The target was an RNA-binding protein from Betaproteobacteria, or possibly one domain of it.

Target sequence: MEQTRIDKWLWSARFFKTRQIAIDAINAGRVYVNDERVKPAKTVKVGDAILVRKPPYEWCIVVTSVAEKRVAAKIAQTFYTETQDSLAARESLRKELKDLPPPVFPGRPTKKDRRVIDKFIAGQYNHDDALD

Starting minibinder sequence: MTEFEKLEKEYDRLGKKVRKALKEKDPAKQTKMRMKISTKSEKAMKALKRILAAGEGDPKLLEEFGEMFLQLAKAAVWAIDKEEEEDAAADQ

Every structure here was modelled, and every statement about binding is a prediction drawn from those models, not a measurement.

The first round changed the binder's A to S at position 54, and predicted binding was weaker. A54, in the second helix, had only grazed the target's F120. Serine is more polar and less suited to a helix, but the variant could not be placed reliably on the target, so the cause remained uncertain.

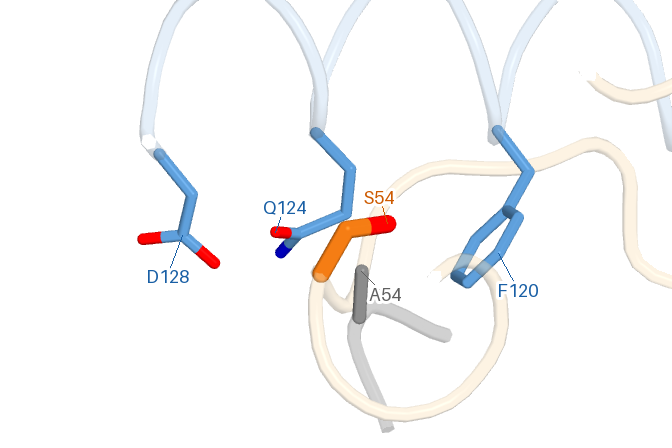
A to S at position 54, laid onto the parent's pose near target F120, Q124 and D128, with the old side chain gray, the new one orange and target residues blue. Only one of the repeated predictions is pictured each time, with dashes for its possible hydrogen bonds; the description keeps to bonds found in a majority of the models.

The second round swapped L to M at position 72 and K to L at position 74, giving much weaker predicted binding. In the binder's third helix, L72 had rested on target F105, while K74 had lain along target L100, P102 and P103 and hydrogen-bonded to the backbone of P101. A leucine side chain cannot make that bond. This may have mattered, but no dependable pose emerged and the swaps were not separated.

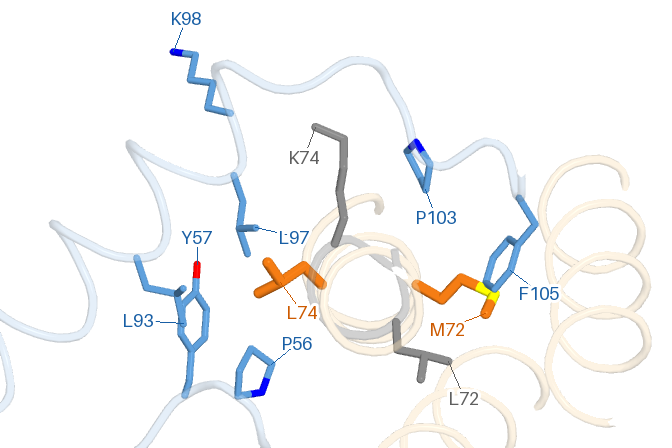
L to M at position 72 and K to L at position 74, laid onto the parent's pose near target L97, P103 and F105.

With I to V at position 80, predicted binding was again much weaker. The binder's I80, in the third helix, had packed against target K54 and Y57. The variant had no trustworthy pose, but valine is just one carbon smaller, which suggested that the contact depended on isoleucine's full reach.

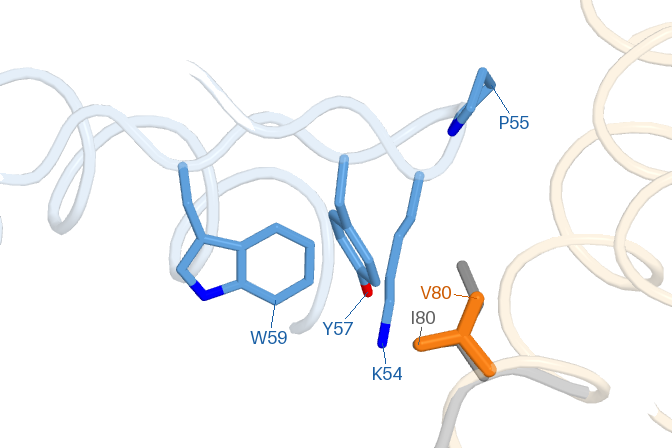
I to V at position 80, with target K54, P55, Y57 and W59.

Round four paired I to V at position 51 with I to P at position 80, and the model predicted far weaker binding. No pose could be assigned with confidence. The binder's I51 had touched target I121 from the second helix. Proline at 80 would be expected both to shorten the reach toward target K54 and Y57 and to disturb the third helix, though its share of the loss was unknown.

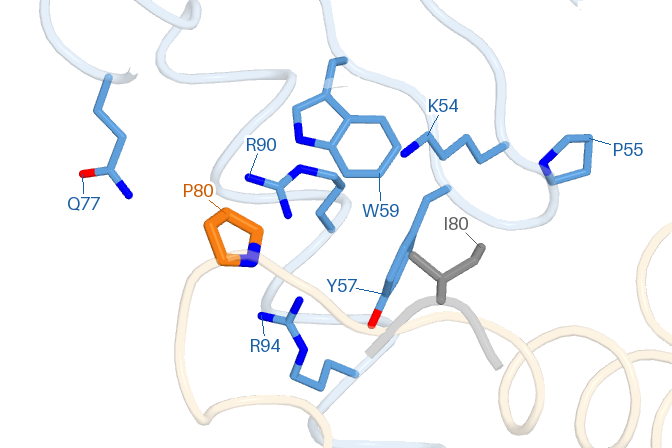
I to P at position 80, laid onto the parent's pose near target K54, Y57 and W59.

Changing Y to L at position 11 made predicted binding weaker. Y11, in the binder's first helix, had packed against target F105. Leucine remains hydrophobic but lacks the flat ring that may have suited this partner, a tentative reading because the variant's placement was unresolved.

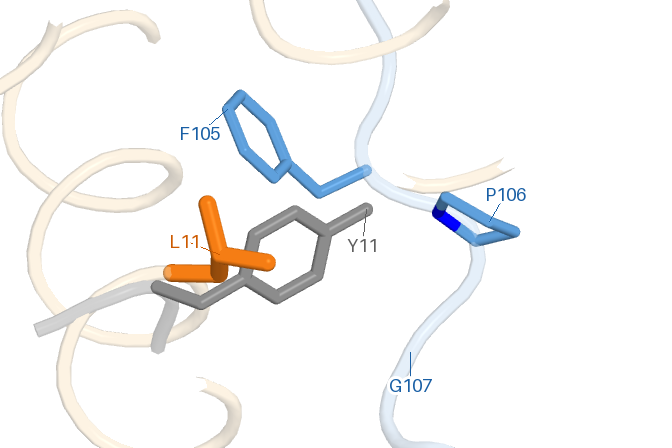
Y to L at position 11, laid onto the parent's pose beside target F105, P106 and G107.

In round six, L to A at position 52 and D to G at position 81 left predicted binding much weaker. The binder's L52 had made no lasting target contact, whereas D81 had packed against and hydrogen-bonded to target Y57 and formed a salt bridge with R94. Glycine offers none of this and tends to loosen helices. It was the likelier cause, although no reliable pose was available to support that.

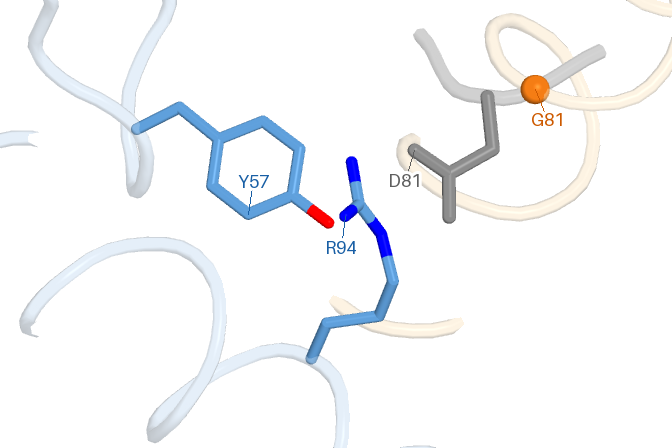
D to G at position 81, laid onto the parent's pose beside target Y57 and R94.

Next came L to K at position 14 and I to P at position 51, with predicted binding about unchanged. The lysine only brushed target F105, where leucine had packed, and the proline gave up the contact with target I121. As the pose shifted, binder L70 left target L100, while binder E63 and E67 met target K111 and T110, perhaps compensating. Neither swap was kept.

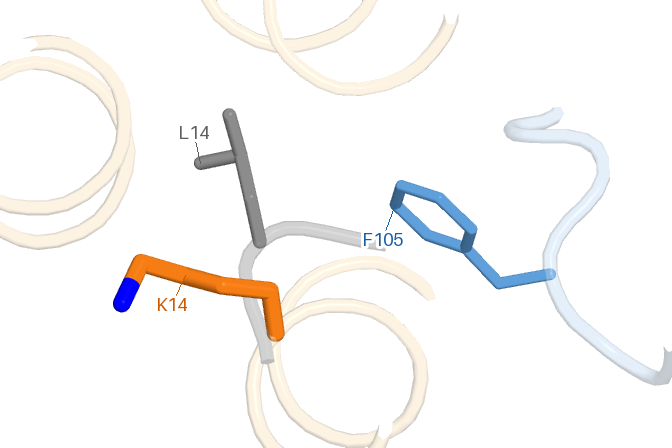
L to K at position 14, beside target F105.

Round eight introduced Y to W at position 11 and E to Q at position 86, and predicted binding was weaker. The binder's E86 had no persistent partner, and the variant's pose was uncertain. With both leucine and tryptophan appearing in weaker designs, tyrosine may have been the best fit of the three against target F105, though the second swap clouded the comparison.

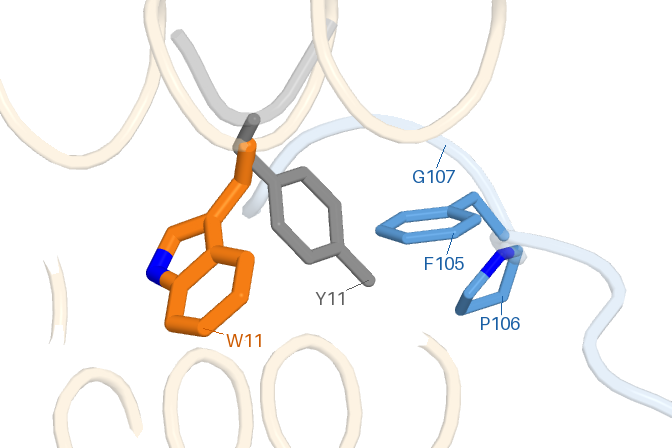
Y to W at position 11, laid onto the parent's pose beside target F105, P106 and G107.

Round nine introduced S to N at position 38 and E to K at position 56, and predicted binding was stronger. Position 38, in the binder's second helix, had no stable target contact before or after. In the following loop, lysine lost the glutamate's glancing touch on target F120. The pose moved and binder V18 came off target P103, so the contacts did not explain the gain. This variant became the parent sequence.

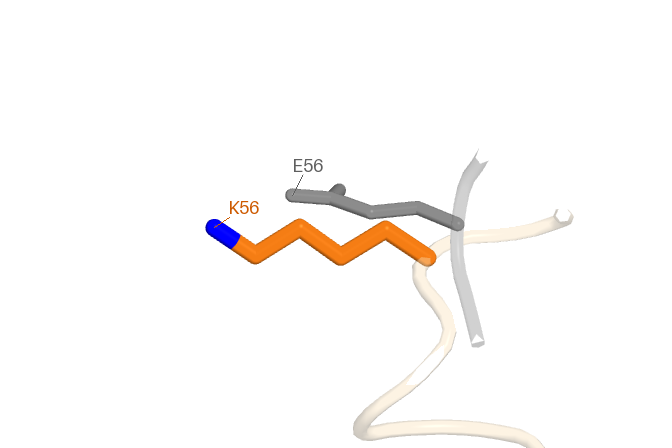
E to K at position 56, with the old binder laid onto the new pose and no target residue close enough to draw.

Swapping F to Y at position 4 and W to R at position 78 also gave stronger predicted binding. In this parent, neither binder position had held a steady target contact, and Y4 made none either. R78, however, packed against target P102 and hydrogen-bonded to the backbone of L100. Arginine's long stem and hydrogen-bond donors plausibly suited this proline-rich loop, although the swap was not tested alone. The pose also shifted: binder L22 gained target P103 and V104, M35 moved from target I21 to A25, and E42 and M45 left target P55. Both swaps were carried forward.

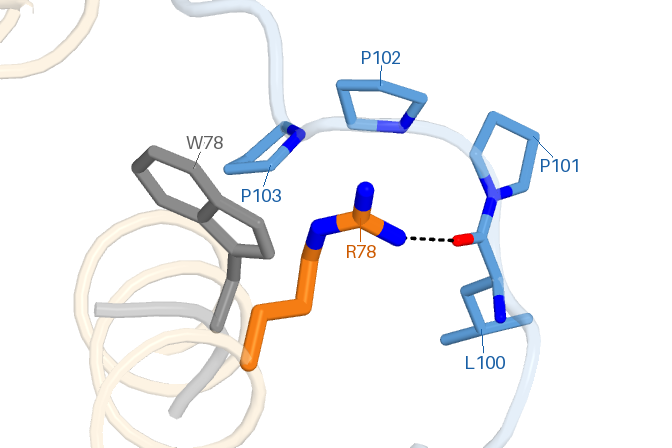
W to R at position 78, with target L100, P101, P102 and P103.

For F to E at position 69, the prediction was much stronger binding. The binder's F69, in the third helix, had packed against target F120, while the glutamate found no regular partner. Elsewhere, binder E64 gained a salt bridge to target R108, A28 met target K17, and M35 moved from target A25 to F16. The salt bridges from binder K74 to target D113 and from binder E84 to target R94 disappeared. The benefit therefore seemed indirect, perhaps because giving up the F120 contact let the interface settle differently. This variant became the parent sequence.

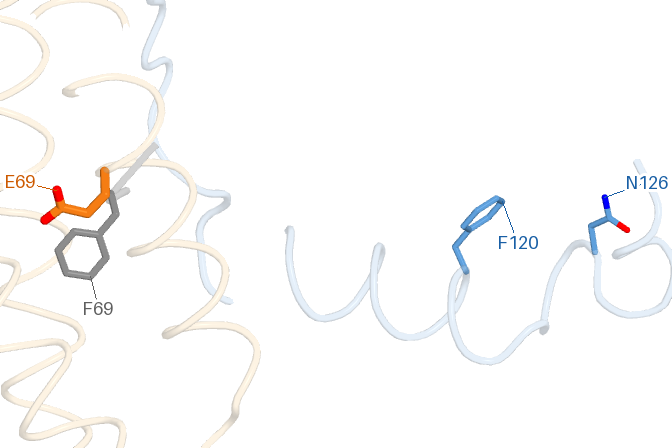
F to E at position 69, with target F120 and N126.

Round twelve combined D to L at position 58 with D to S at position 87, making predicted binding far weaker. The binder's D58, in a loop, had scarcely reached target R114, but D87 had formed a salt bridge with target R14. Losing that charge pair was a plausible cause, left unconfirmed by the paired swaps and the lack of a credible pose.

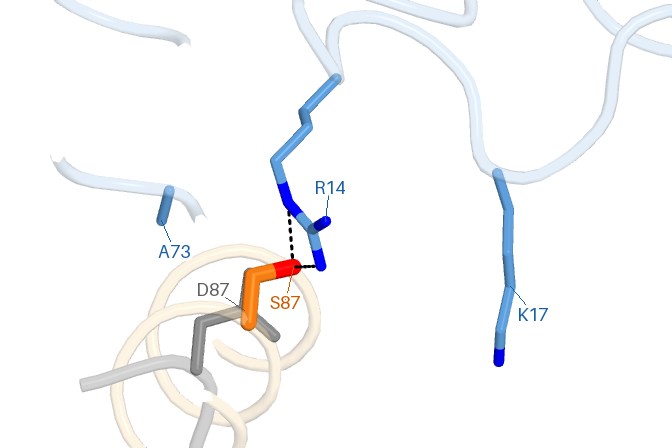
D to S at position 87, with target R14, K17 and A73.

Predicted binding was much weaker after E to Q at position 42. The glutamate, in the binder's second helix, had formed a salt bridge with target R30, and the glutamine held no consistent contact. Binder E64 also lost its bridge to target R108, and new packing elsewhere, including binder L70 on target L100, did not make up the difference. Since the two side chains are nearly the same size, the negative charge appeared to be what counted.

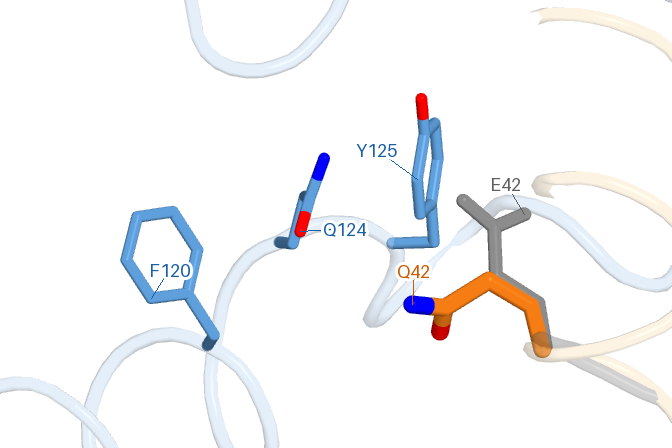
E to Q at position 42, with the old binder laid onto the new pose and target F120, Q124 and Y125 drawn.

Round fourteen swapped R to W at position 34 and D to Y at position 81, and binding was predicted to be much weaker. The binder's W34 lost the arginine's faint contact with target P55. Y81 hydrogen-bonded to target Y57 and packed against R94, but could not replace the aspartate's salt bridges to R94 and K98. Binder E42 lost its bridge to target R30 as well. Together with the glycine variant, this suggested a preference for an acid at 81, though neither round isolated it.

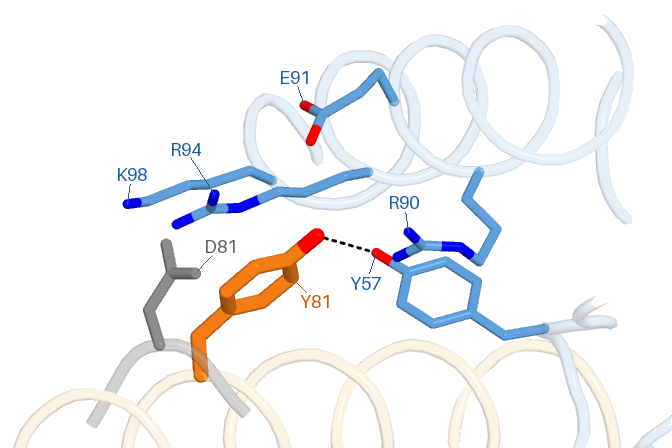
D to Y at position 81, with target Y57, R94 and K98.

A swap of D to N at position 58 left predicted binding essentially level. The binder's marginal touch on target R114 vanished, and the parent sequence was retained. The charge here seemed dispensable, which pointed further toward position 87 in round twelve, although leucine at 58 might have had its own cost.

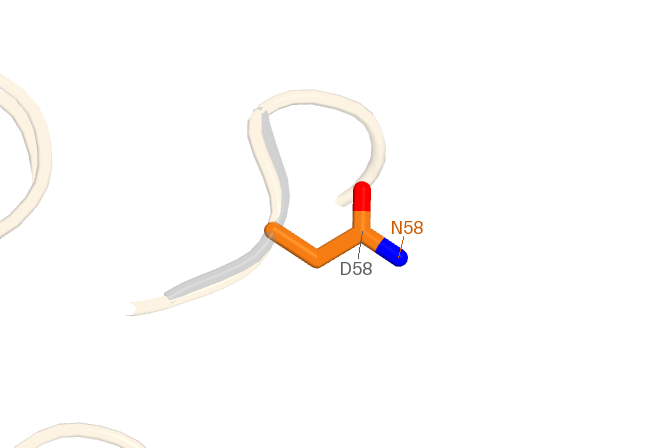
D to N at position 58, with the old binder laid onto the new pose and no target residue close enough to draw.

With E to F at position 64 and Q to L at position 71, predicted binding became far weaker. The binder's F64 packed against target G107 and R108 in place of the salt bridge to R108. L71 packed against target P103 and F105 but lost glutamine's hydrogen bond to the V104 backbone. Binder R19 and L22 also came away from this loop. Hydrophobic packing was apparently a poor substitute for one or both polar contacts.

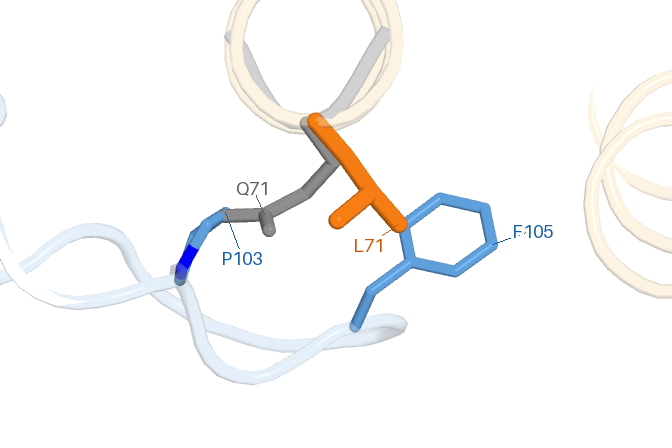
Q to L at position 71, with the old binder laid onto the new pose beside target P103 and F105.

Exchanging V to Y at position 77 produced much weaker predicted binding. The binder's valine had nestled among target P56, Y57, L97 and K98. Tyrosine kept L97 and K98 and reached R94, but lost P56 and Y57, while binder R78 and D81 both lost hold of K98. The ring was probably too bulky for the site.

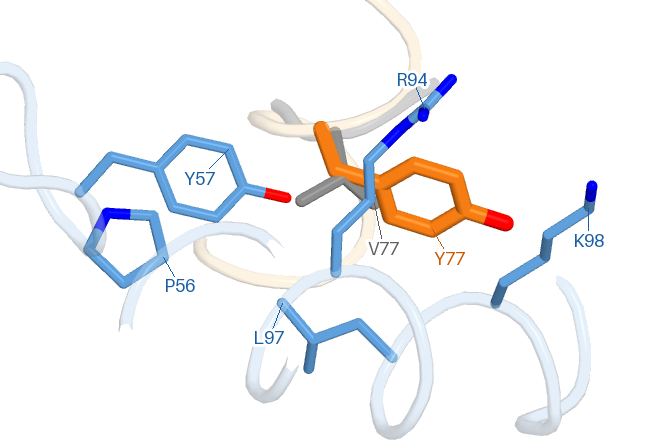
V to Y at position 77, with target P56, Y57, R94, L97 and K98.

The best design was therefore the one from round eleven, with a confidently modelled interface and much stronger predicted binding than the start. It carried F to Y at position 4, S to N at 38, E to K at 56, F to E at 69 and W to R at 78.

Final sequence: MTEYEKLEKEYDRLGKKVRKALKEKDPAKQTKMRMKINTKSEKAMKALKRILAAGKGDPKLLEEFGEMELQLAKAAVRAIDKEEEEDAAADQ

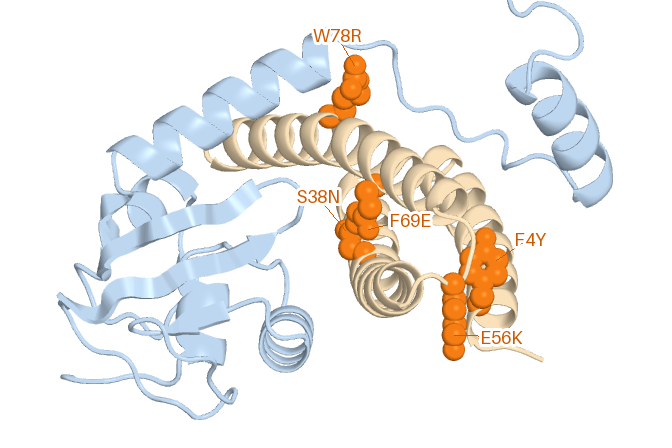
The final complex, with the target pale blue, the binder pale orange and the side chains that differ from the start as orange spheres.

Overall, the predictions favored a binder that met the target's loop from L100 to F105 with both packing and backbone hydrogen bonds. Binder Y11 supplied a ring against F105 and L22 covered P103 and V104, while Q71, K74 and R78 provided long side chains able to donate hydrogen bonds. Near target Y57, closely fitting aliphatic residues were preferred: a compact valine at binder position 77 and isoleucine at 80. Acids at binder positions 42, 64, 81 and 87 faced target R30, R108, R94 with K98, and R14, respectively, with the evidence clearest at 42. Position 69 did better as glutamate than as a phenylalanine on target F120. The changes to avoid, as far as these models showed, were neutralizing the paired acids, replacing the loop's hydrogen-bond partners with leucine, enlarging position 77 and trimming position 80.